# Mutating a nanobody against a DUF4365 domain-containing protein

Our target is a DUF4365 domain-containing protein from Lactobacillales.

Target sequence: MKTKLTKQLESTLYQYCLEQGAYVVEEVAMPADKGIVDTLSYQQLPDGQIEWRCYELKVTKADFHSKAKLSFIGHYNYFVLPQQLYLEVQSEIPDHIGVLIYRAFDQRALELAPQPLRTSGFLTVAKKAQRQDLQVEQTPLISHFITSLFVRSIKPSV

Starting nanobody, numbered sequentially along the chain: QVQLVESGGGSVQAGGSLRLSCAASGQTSSIRIMGWFRQAPGKEREGVAALFYSLGRTYYADSVKGRFTVSLDNAKNTVYLQMNSLKPEDTALYYCAAKVFKRRRRGNVIQKSYWGQGTQVTVSA

This is the structural model for those sequences.
């Protein structure tokens, strides 16, 4: 069962990716069944190129140091962390892996908002990811992504 | 609200061709991707082809590459799947699906999928 903070990060990240114009799927198994990406996004660039971004969500120091396999196979790969956790682990993050930090809206901001806020907080870029080559073949990745993108919409709406 | 209606299914001998149609109606301007899926008896639904509207980019599963072509008629809001050199393993119920992005009041964006009811394709040896 996921913690409340984990769900808050997931929802905030999902909206972040959608607002960037990306297509987004959560909990995607990678080829060879060696890992699951917490959030995978597909974005077409103005020049027609495709960018794949992988996001791994960690909410506690124990979670960050766990032996769970990380699937950083995309062109850009990010940790998504609460701000407090980032302060604790930032020196442990490889140079090529980026960081989005989650900050909750404070109670005053929630009370003053002219409309209900879409998420419990927001993300800021603490460190930009460096581009790498795609670490899996693109054709199987696209197939997995498209299937997951459409199939996930079928079941939860009932 | 988007409604999708498939047509063009039927029976054909191996080596033959069929053209499926998927007519979209309703709030069609919000469609970002149209996809074709299929499900054979006892198997999971699988992606066959997709068309990404903004860039005209297409995707094909390896099993159909070179034999199937997806295309769009914007005037009719209709997506086609031309299936050539059909094989018995292409036998399945074929579904059209649309992925939309909706901007709700003041910037809230959601992704939603709509599905047709499917059209049967049967390829005999």
């Amino acid at each position: 069962m996921k913690t409340k903070l984990t769900k808050q990060l997931e929802s905030t990240l999902y909206q972040y990716c959608l607002e960037q114009g990306a297509y987004v799927v959560e909990e995607v198994a990678m080829p060879a069944d060696k890992g699951i990406v917490d959030t995978l996004s597909y974005q077409q660039l103005p020049d027609g190129q495709i960018e794949w971004r992988c996001y791994e969500l960690k909410v506690t120091k124990a979670d960050f140091h766990s032996k769970a396999k990380l699937s950083f196979i995309g062109h850009y790969n990010y940790f998504v962390l609460p701000q407090q956790l980032y302060l604790e682990v930032q020196s442990e993050i490889p140079d090529h892996i980026g960081v989005l930090i989650y900050r909750a809206f404070d109670q005053r901001a929630l009370e003053l908002a002219p409309q209900p806020l879409r998420t419990s907080g927001f993300l800021t870029v603490a460190k930009k990811a460096q581009r790498q080559d795609l670490q899996v073949e693109q054709t199987p990745l696209i197939s997995h992504f498209i299937t997951s993108l459409f199939v996930r919409s079928i079941k939860p709406s009932v | 609200q988007v409604q999708l209606v498939e047509s063009g299914g039927g029976s054909v001998q191996a080596g033959g061709s069929l053209r499926l149609s998927c007519a979209a109606s309703g709030q069609t301007s919000s469609i970002r991707i149209m996809g074709w899926f299929r499900q054979a008896p006892g198997k999971e639904r699988e992606g066959v082809a997709a068309l990404f509207y903004s860039l005209g980019r297409t995707y094909y599963a390896d099993s159909v590459k070179g034999r199937f072509t997806v295309s769009l008629d914007n005037a009719k809001n209709t997506v086609y799947l031309q299936m050539n050199s059909l094989k018995p393993e292409d036998t399945a119920l074929y579904y059209c699906a649309a992925k939309v992005f909706k901007r709700r009041r003041r910037g809230n964006v959601i992704q939603k999928s709509y599905w047709g009811q499917g059209t049967q394709v049967t390829v005999s040896a």

Every structure and every change in binding here is a computational prediction, unconfirmed by measurement.

## CDR3 near target S153 and R118

We begin with S113H, in the binder's CDR3, where the serine only grazes target L149, F150 and S153. The likely effect of S113H is that binding gets weaker than in the starting design. The variant cannot be placed on the target with confidence, so we have no contacts to explain the loss, although a ring may simply be too bulky here. The starting design remains our reference, meaning the best design so far.

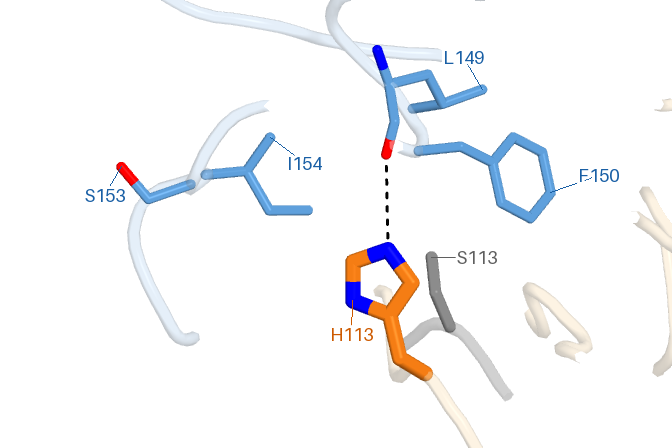
Here is S113H, with the old side chain in gray, the new one in orange, and target L149, F150, S153 and I154 in blue. Dashes in these pictures mark polar contacts in a single prediction; a bond that most other predictions lack is treated as absent in the text.

In the same loop, R105L replaces an arginine that has no lasting contact with the target. The prediction for R105L: probably a neutral change. Leucine finds no steady partner either, which suggests that neither the charge nor the shape of this side chain matters much to the interface. We keep R105.

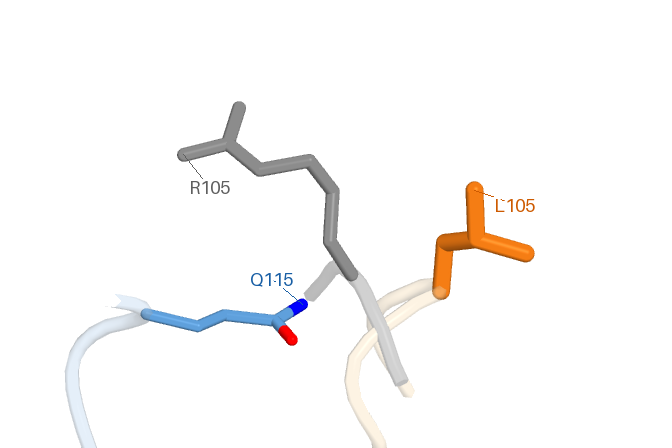
The binder's R105L mutation is shown with target Q115.

Now take N108Q, where the binder's asparagine rests against R118 in a target loop. Assessed computationally, this variant outperforms the reference. Glutamine still packs on R118, but also hydrogen-bonds to its backbone and reaches target Q15, while binder Q111 gains contact with target V24. Glutamine carries the same amide on a chain one carbon longer, so reach is the likely advantage. N108Q becomes part of the reference.

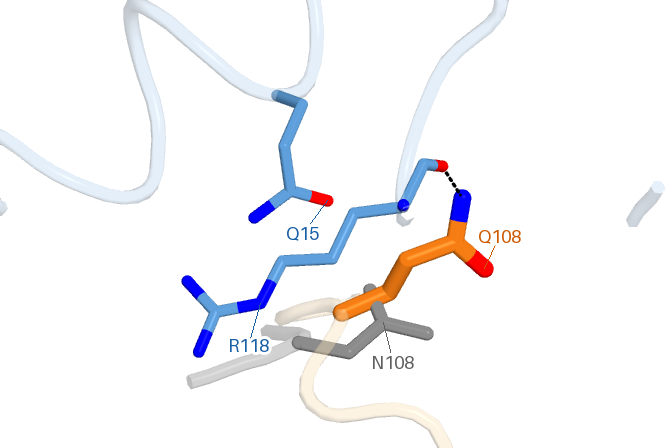
This view shows N108Q with target Q15 and R118.

## The surface around target Y23 and the nearby helices

Over in CDR1, R32F changes an arginine that lies against Y23, on a target strand. When R32F is introduced, the predicted complex is far weaker. You might expect two aromatic rings to pair well, yet no reliable bound arrangement emerges. Perhaps the site needs arginine's flexibility or charge, but the contacts cannot tell us. R32 stays.

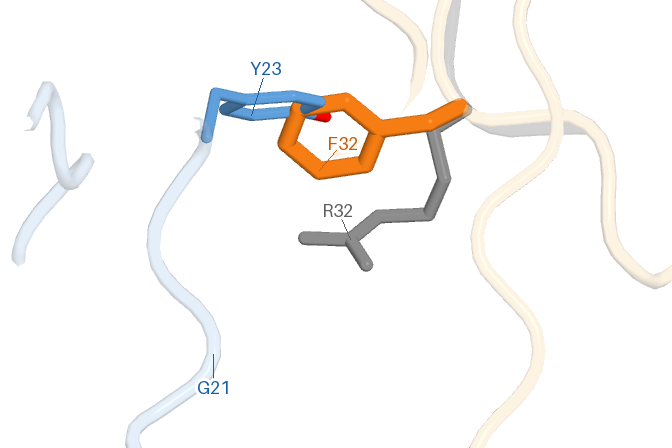
The R32F variant is laid onto the reference's pose, with target G21 and Y23 drawn.

Back in CDR3, consider Q111E. This glutamine hydrogen-bonds to target Y14 and the backbone of target V24, and packs against L18 and V24. The expected effect of Q111E is weaker binding. Glutamate holds on to Y14 and L18 but loses V24, and the binder shifts. New contacts form with target P114, E19 and R118, while binder Y59 leaves target I142, and binder Q108 loses its Q15 contact and its bond to the R118 backbone. A plausible cause is that glutamate, unlike glutamine, cannot donate a hydrogen bond to a backbone carbonyl. We keep Q111.

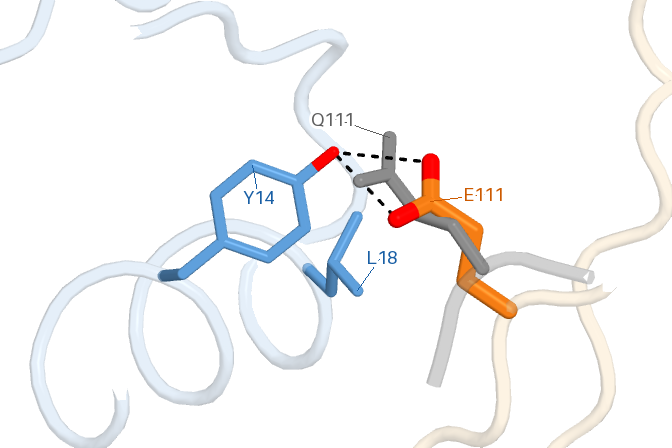
Q111E appears with target Y14 and L18, the old binder laid onto the new pose.

F52V takes us to CDR2, where the phenylalanine sits against target Y23, Y42 and I146. Our computed verdict on F52V: probably a worse binder. Valine only brushes Y42 and I146, and binder Y59 loses its hydrogen bond and packing with target S143. Valine is hydrophobic too, but it seems too short to span this patch, and we leave it behind.

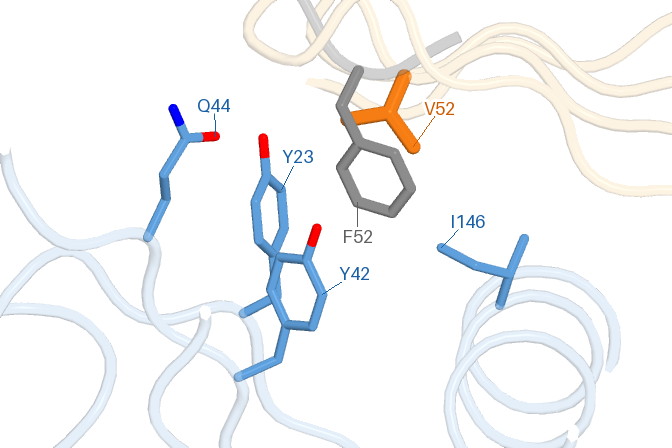
F52V is shown among target Y23, Y42, Q44 and I146.

With S113Q we return to the CDR3 serine, which in the current reference hydrogen-bonds to target S153. In the modelled comparison, the variant underperforms the reference. As with histidine, its placement on the target is uncertain. Both replacements can form hydrogen bonds and both are larger than serine, so limited room is a reasonable guess. The serine stays.

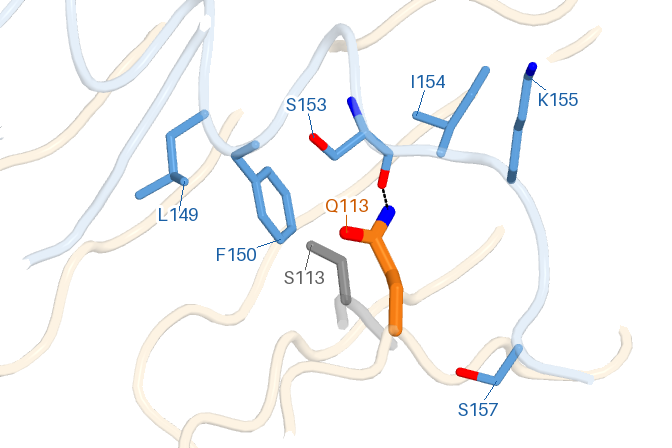
Here we see S113Q with target L149, F150, S153, I154, K155 and S157.

What about F52L, at the binder ring that bridges target Y23, Y42 and I146? When F52L is introduced, the complex is predicted to be weaker. Leucine packs only on Y42. Taken with valine, this suggests that the site needs the breadth of an aromatic ring to touch the strands and the helix together. We retain F52.

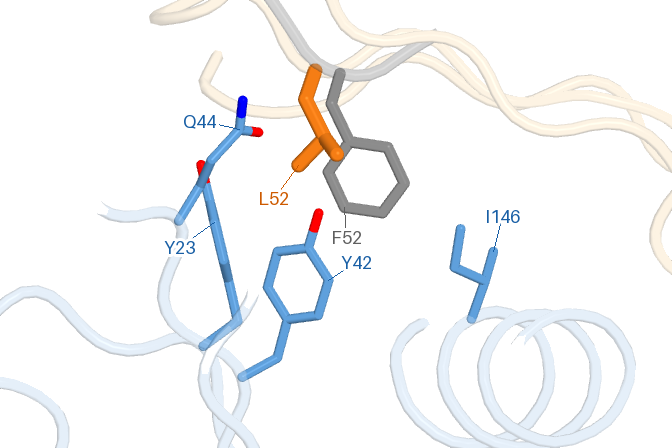
This close-up shows F52L with target Y23, Y42, Q44 and I146.

R32W again changes the CDR1 arginine that leans on target Y23. The likely effect is that binding gets much weaker. Like the phenylalanine variant, this one gives no dependable bound structure, so the cause remains open. We can infer that rigid, uncharged rings substitute poorly for this arginine, and the reference is unchanged.

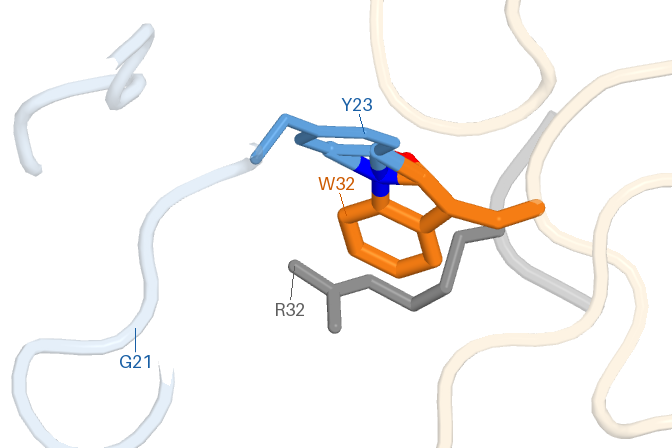
R32W is drawn with target G21 and Y23.

## CDR3 along target L18, E19 and F150

Now V109L. The binder's valine packs on target L18, and its backbone hydrogen-bonds to target Q15 in the same helix. The prediction for V109L: probably a far better binder. Leucine keeps both interactions and extends to target E19. Elsewhere, binder R103 forms a salt bridge with E19, binder R106 bonds to the backbone of target L117, and binder W115 meets target V151, although binder Q108 gives up its bond to the R118 backbone. The longer side chain probably covers the helix better and helps the surrounding loop settle. V109L joins N108Q in the reference.

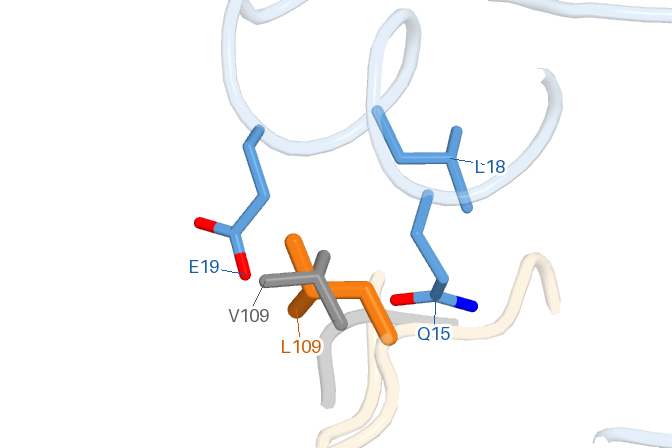
V109L is shown with target Q15, L18 and E19.

R106G removes the side chain of the binder arginine that now bonds to the backbone of target L117. Assessed by computation, the variant performs like the reference. Glycine makes only glancing contact with target P116 and R118, while binder Q108 recovers its bond to the R118 backbone. One hydrogen bond may compensate for the other, or neither may count for much. We stay with R106.

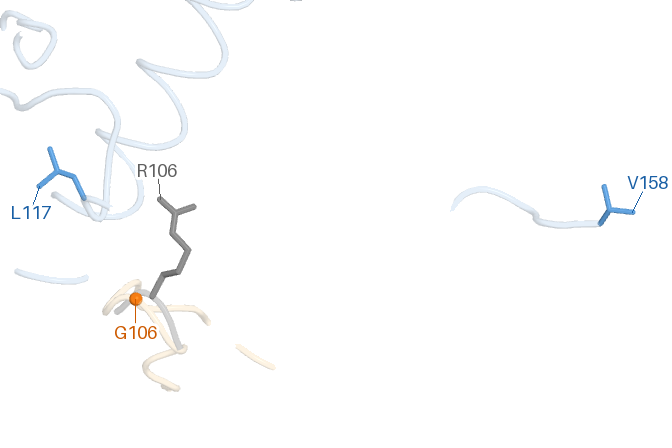
This view shows R106G with target L117 and V158.

Near the base of CDR3, K99L replaces a lysine that packs on target L149 and F150 and hydrogen-bonds to the L149 backbone. When K99L is introduced, the modelled complex is tighter. Leucine gives up the hydrogen bond, keeps the packing and adds target Y23. Binder F37 also gains contact with target T147, and binder S113 packs on F150 and bonds to the backbone of target I154. These surroundings are largely nonpolar, so leucine probably fills them without the cost of burying a charge. We carry K99L forward.

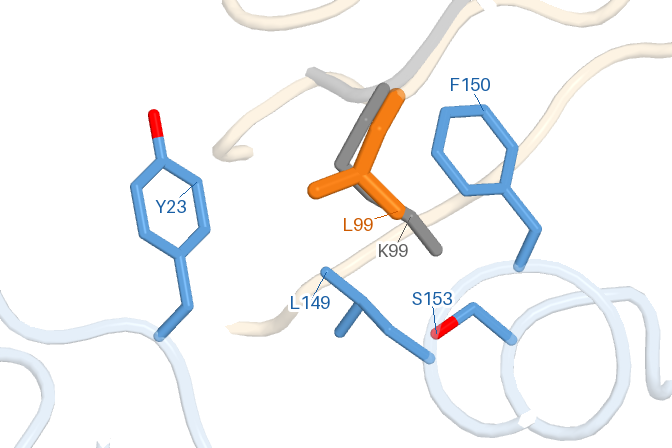
K99L appears with target Y23, L149, F150 and S153.

R103P changes a binder arginine that forms a salt bridge with target E19 but also lies near the positive charge of target R118. The expected effect is that binding gets neither stronger nor weaker. Proline makes no persistent target contact, binder L109 loses E19, and the backbone of binder Q111 gains a hydrogen bond to target S153. Removing an attraction and a repulsion together may roughly cancel out. The reference keeps R103.

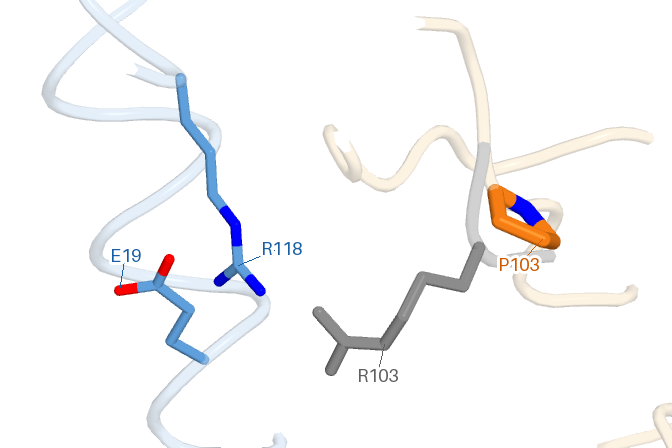
Here is R103P with target E19 and R118.

## Beside target I146 and S153

In CDR2, A50P replaces an alanine that rests on target I146. Our computed verdict on A50P: probably a neutral change. Proline packs on the same residue. Binder F101 picks up target G21, while binder F37 and R57 lose contact with target T147 and Q44, respectively. Either compact side chain seems able to serve here, and we keep the alanine.

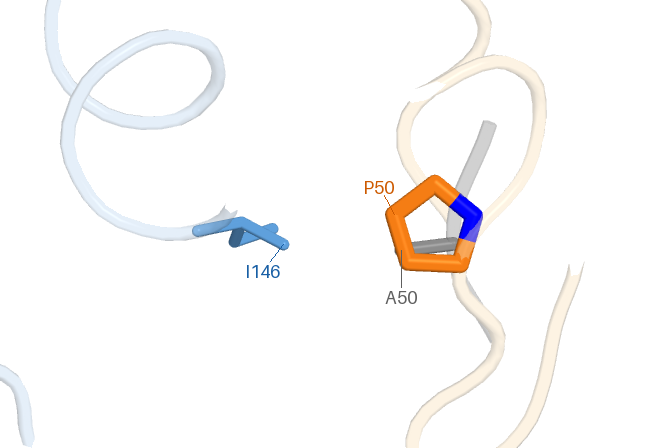
A50P is drawn with target I146.

K112R exchanges one positive residue for another in CDR3, where the lysine scarcely reaches target S153. In the modelled comparison, the variant performs like the reference. Arginine packs against target K155, but that contact brings like charges together, which may offset any benefit. K112 stays.

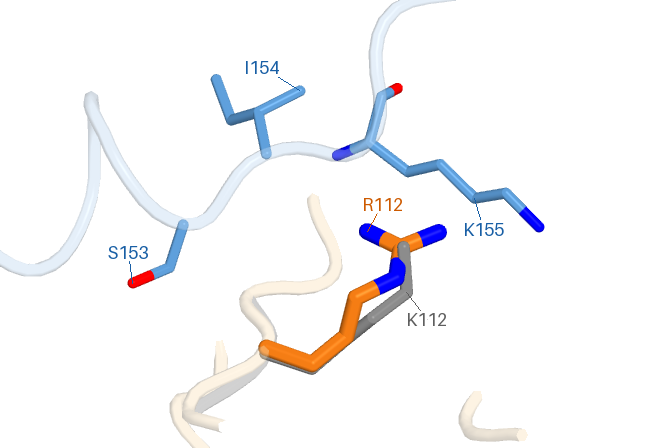
K112R is shown with target S153, I154 and K155.

## The interface as a whole

The best design is K99L+N108Q+V109L, and it is predicted to bind far better than the starting nanobody, with a confidently modelled interface.

Its sequence: QVQLVESGGGSVQAGGSLRLSCAASGQTSSIRIMGWFRQAPGKEREGVAALFYSLGRTYYADSVKGRFTVSLDNAKNTVYLQMNSLKPEDTALYYCAALVFKRRRRGQLIQKSYWGQGTQVTVSA

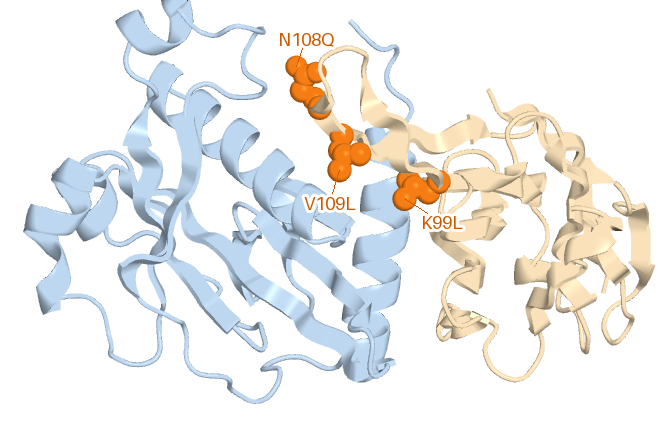
The whole final complex shows the target in pale blue and the binder in pale orange, with the side chains that differ from the start as orange spheres.

So what does this target want? The predictions favor broad nonpolar coverage of target Y23, Y42, I146, L149 and F150. That means an aromatic ring at binder position 52, where valine and leucine both fall short, and leucine in preference to lysine at 99. Binder I33, F37, Y59, A97, F101 and W115 also pack on this surface, although no variant tests them.

Along target Y14 to E19 and the R118 loop, the predictions favor a little extra reach from CDR3: glutamine at 108 and, above all, leucine at 109. They also favor a neutral amide at binder 111, able to hydrogen-bond to the backbone of target V24. Binder positions 50, 103, 105, 106 and 112 each tolerate the one replacement tried, without a predicted gain.

The predictions also favor keeping the flexible arginine at binder 32 and the small serine at 113. What they argue against is a larger polar residue at 113, a negative charge at 111, a smaller aliphatic side chain at 52 and, most strongly, an aromatic ring at 32.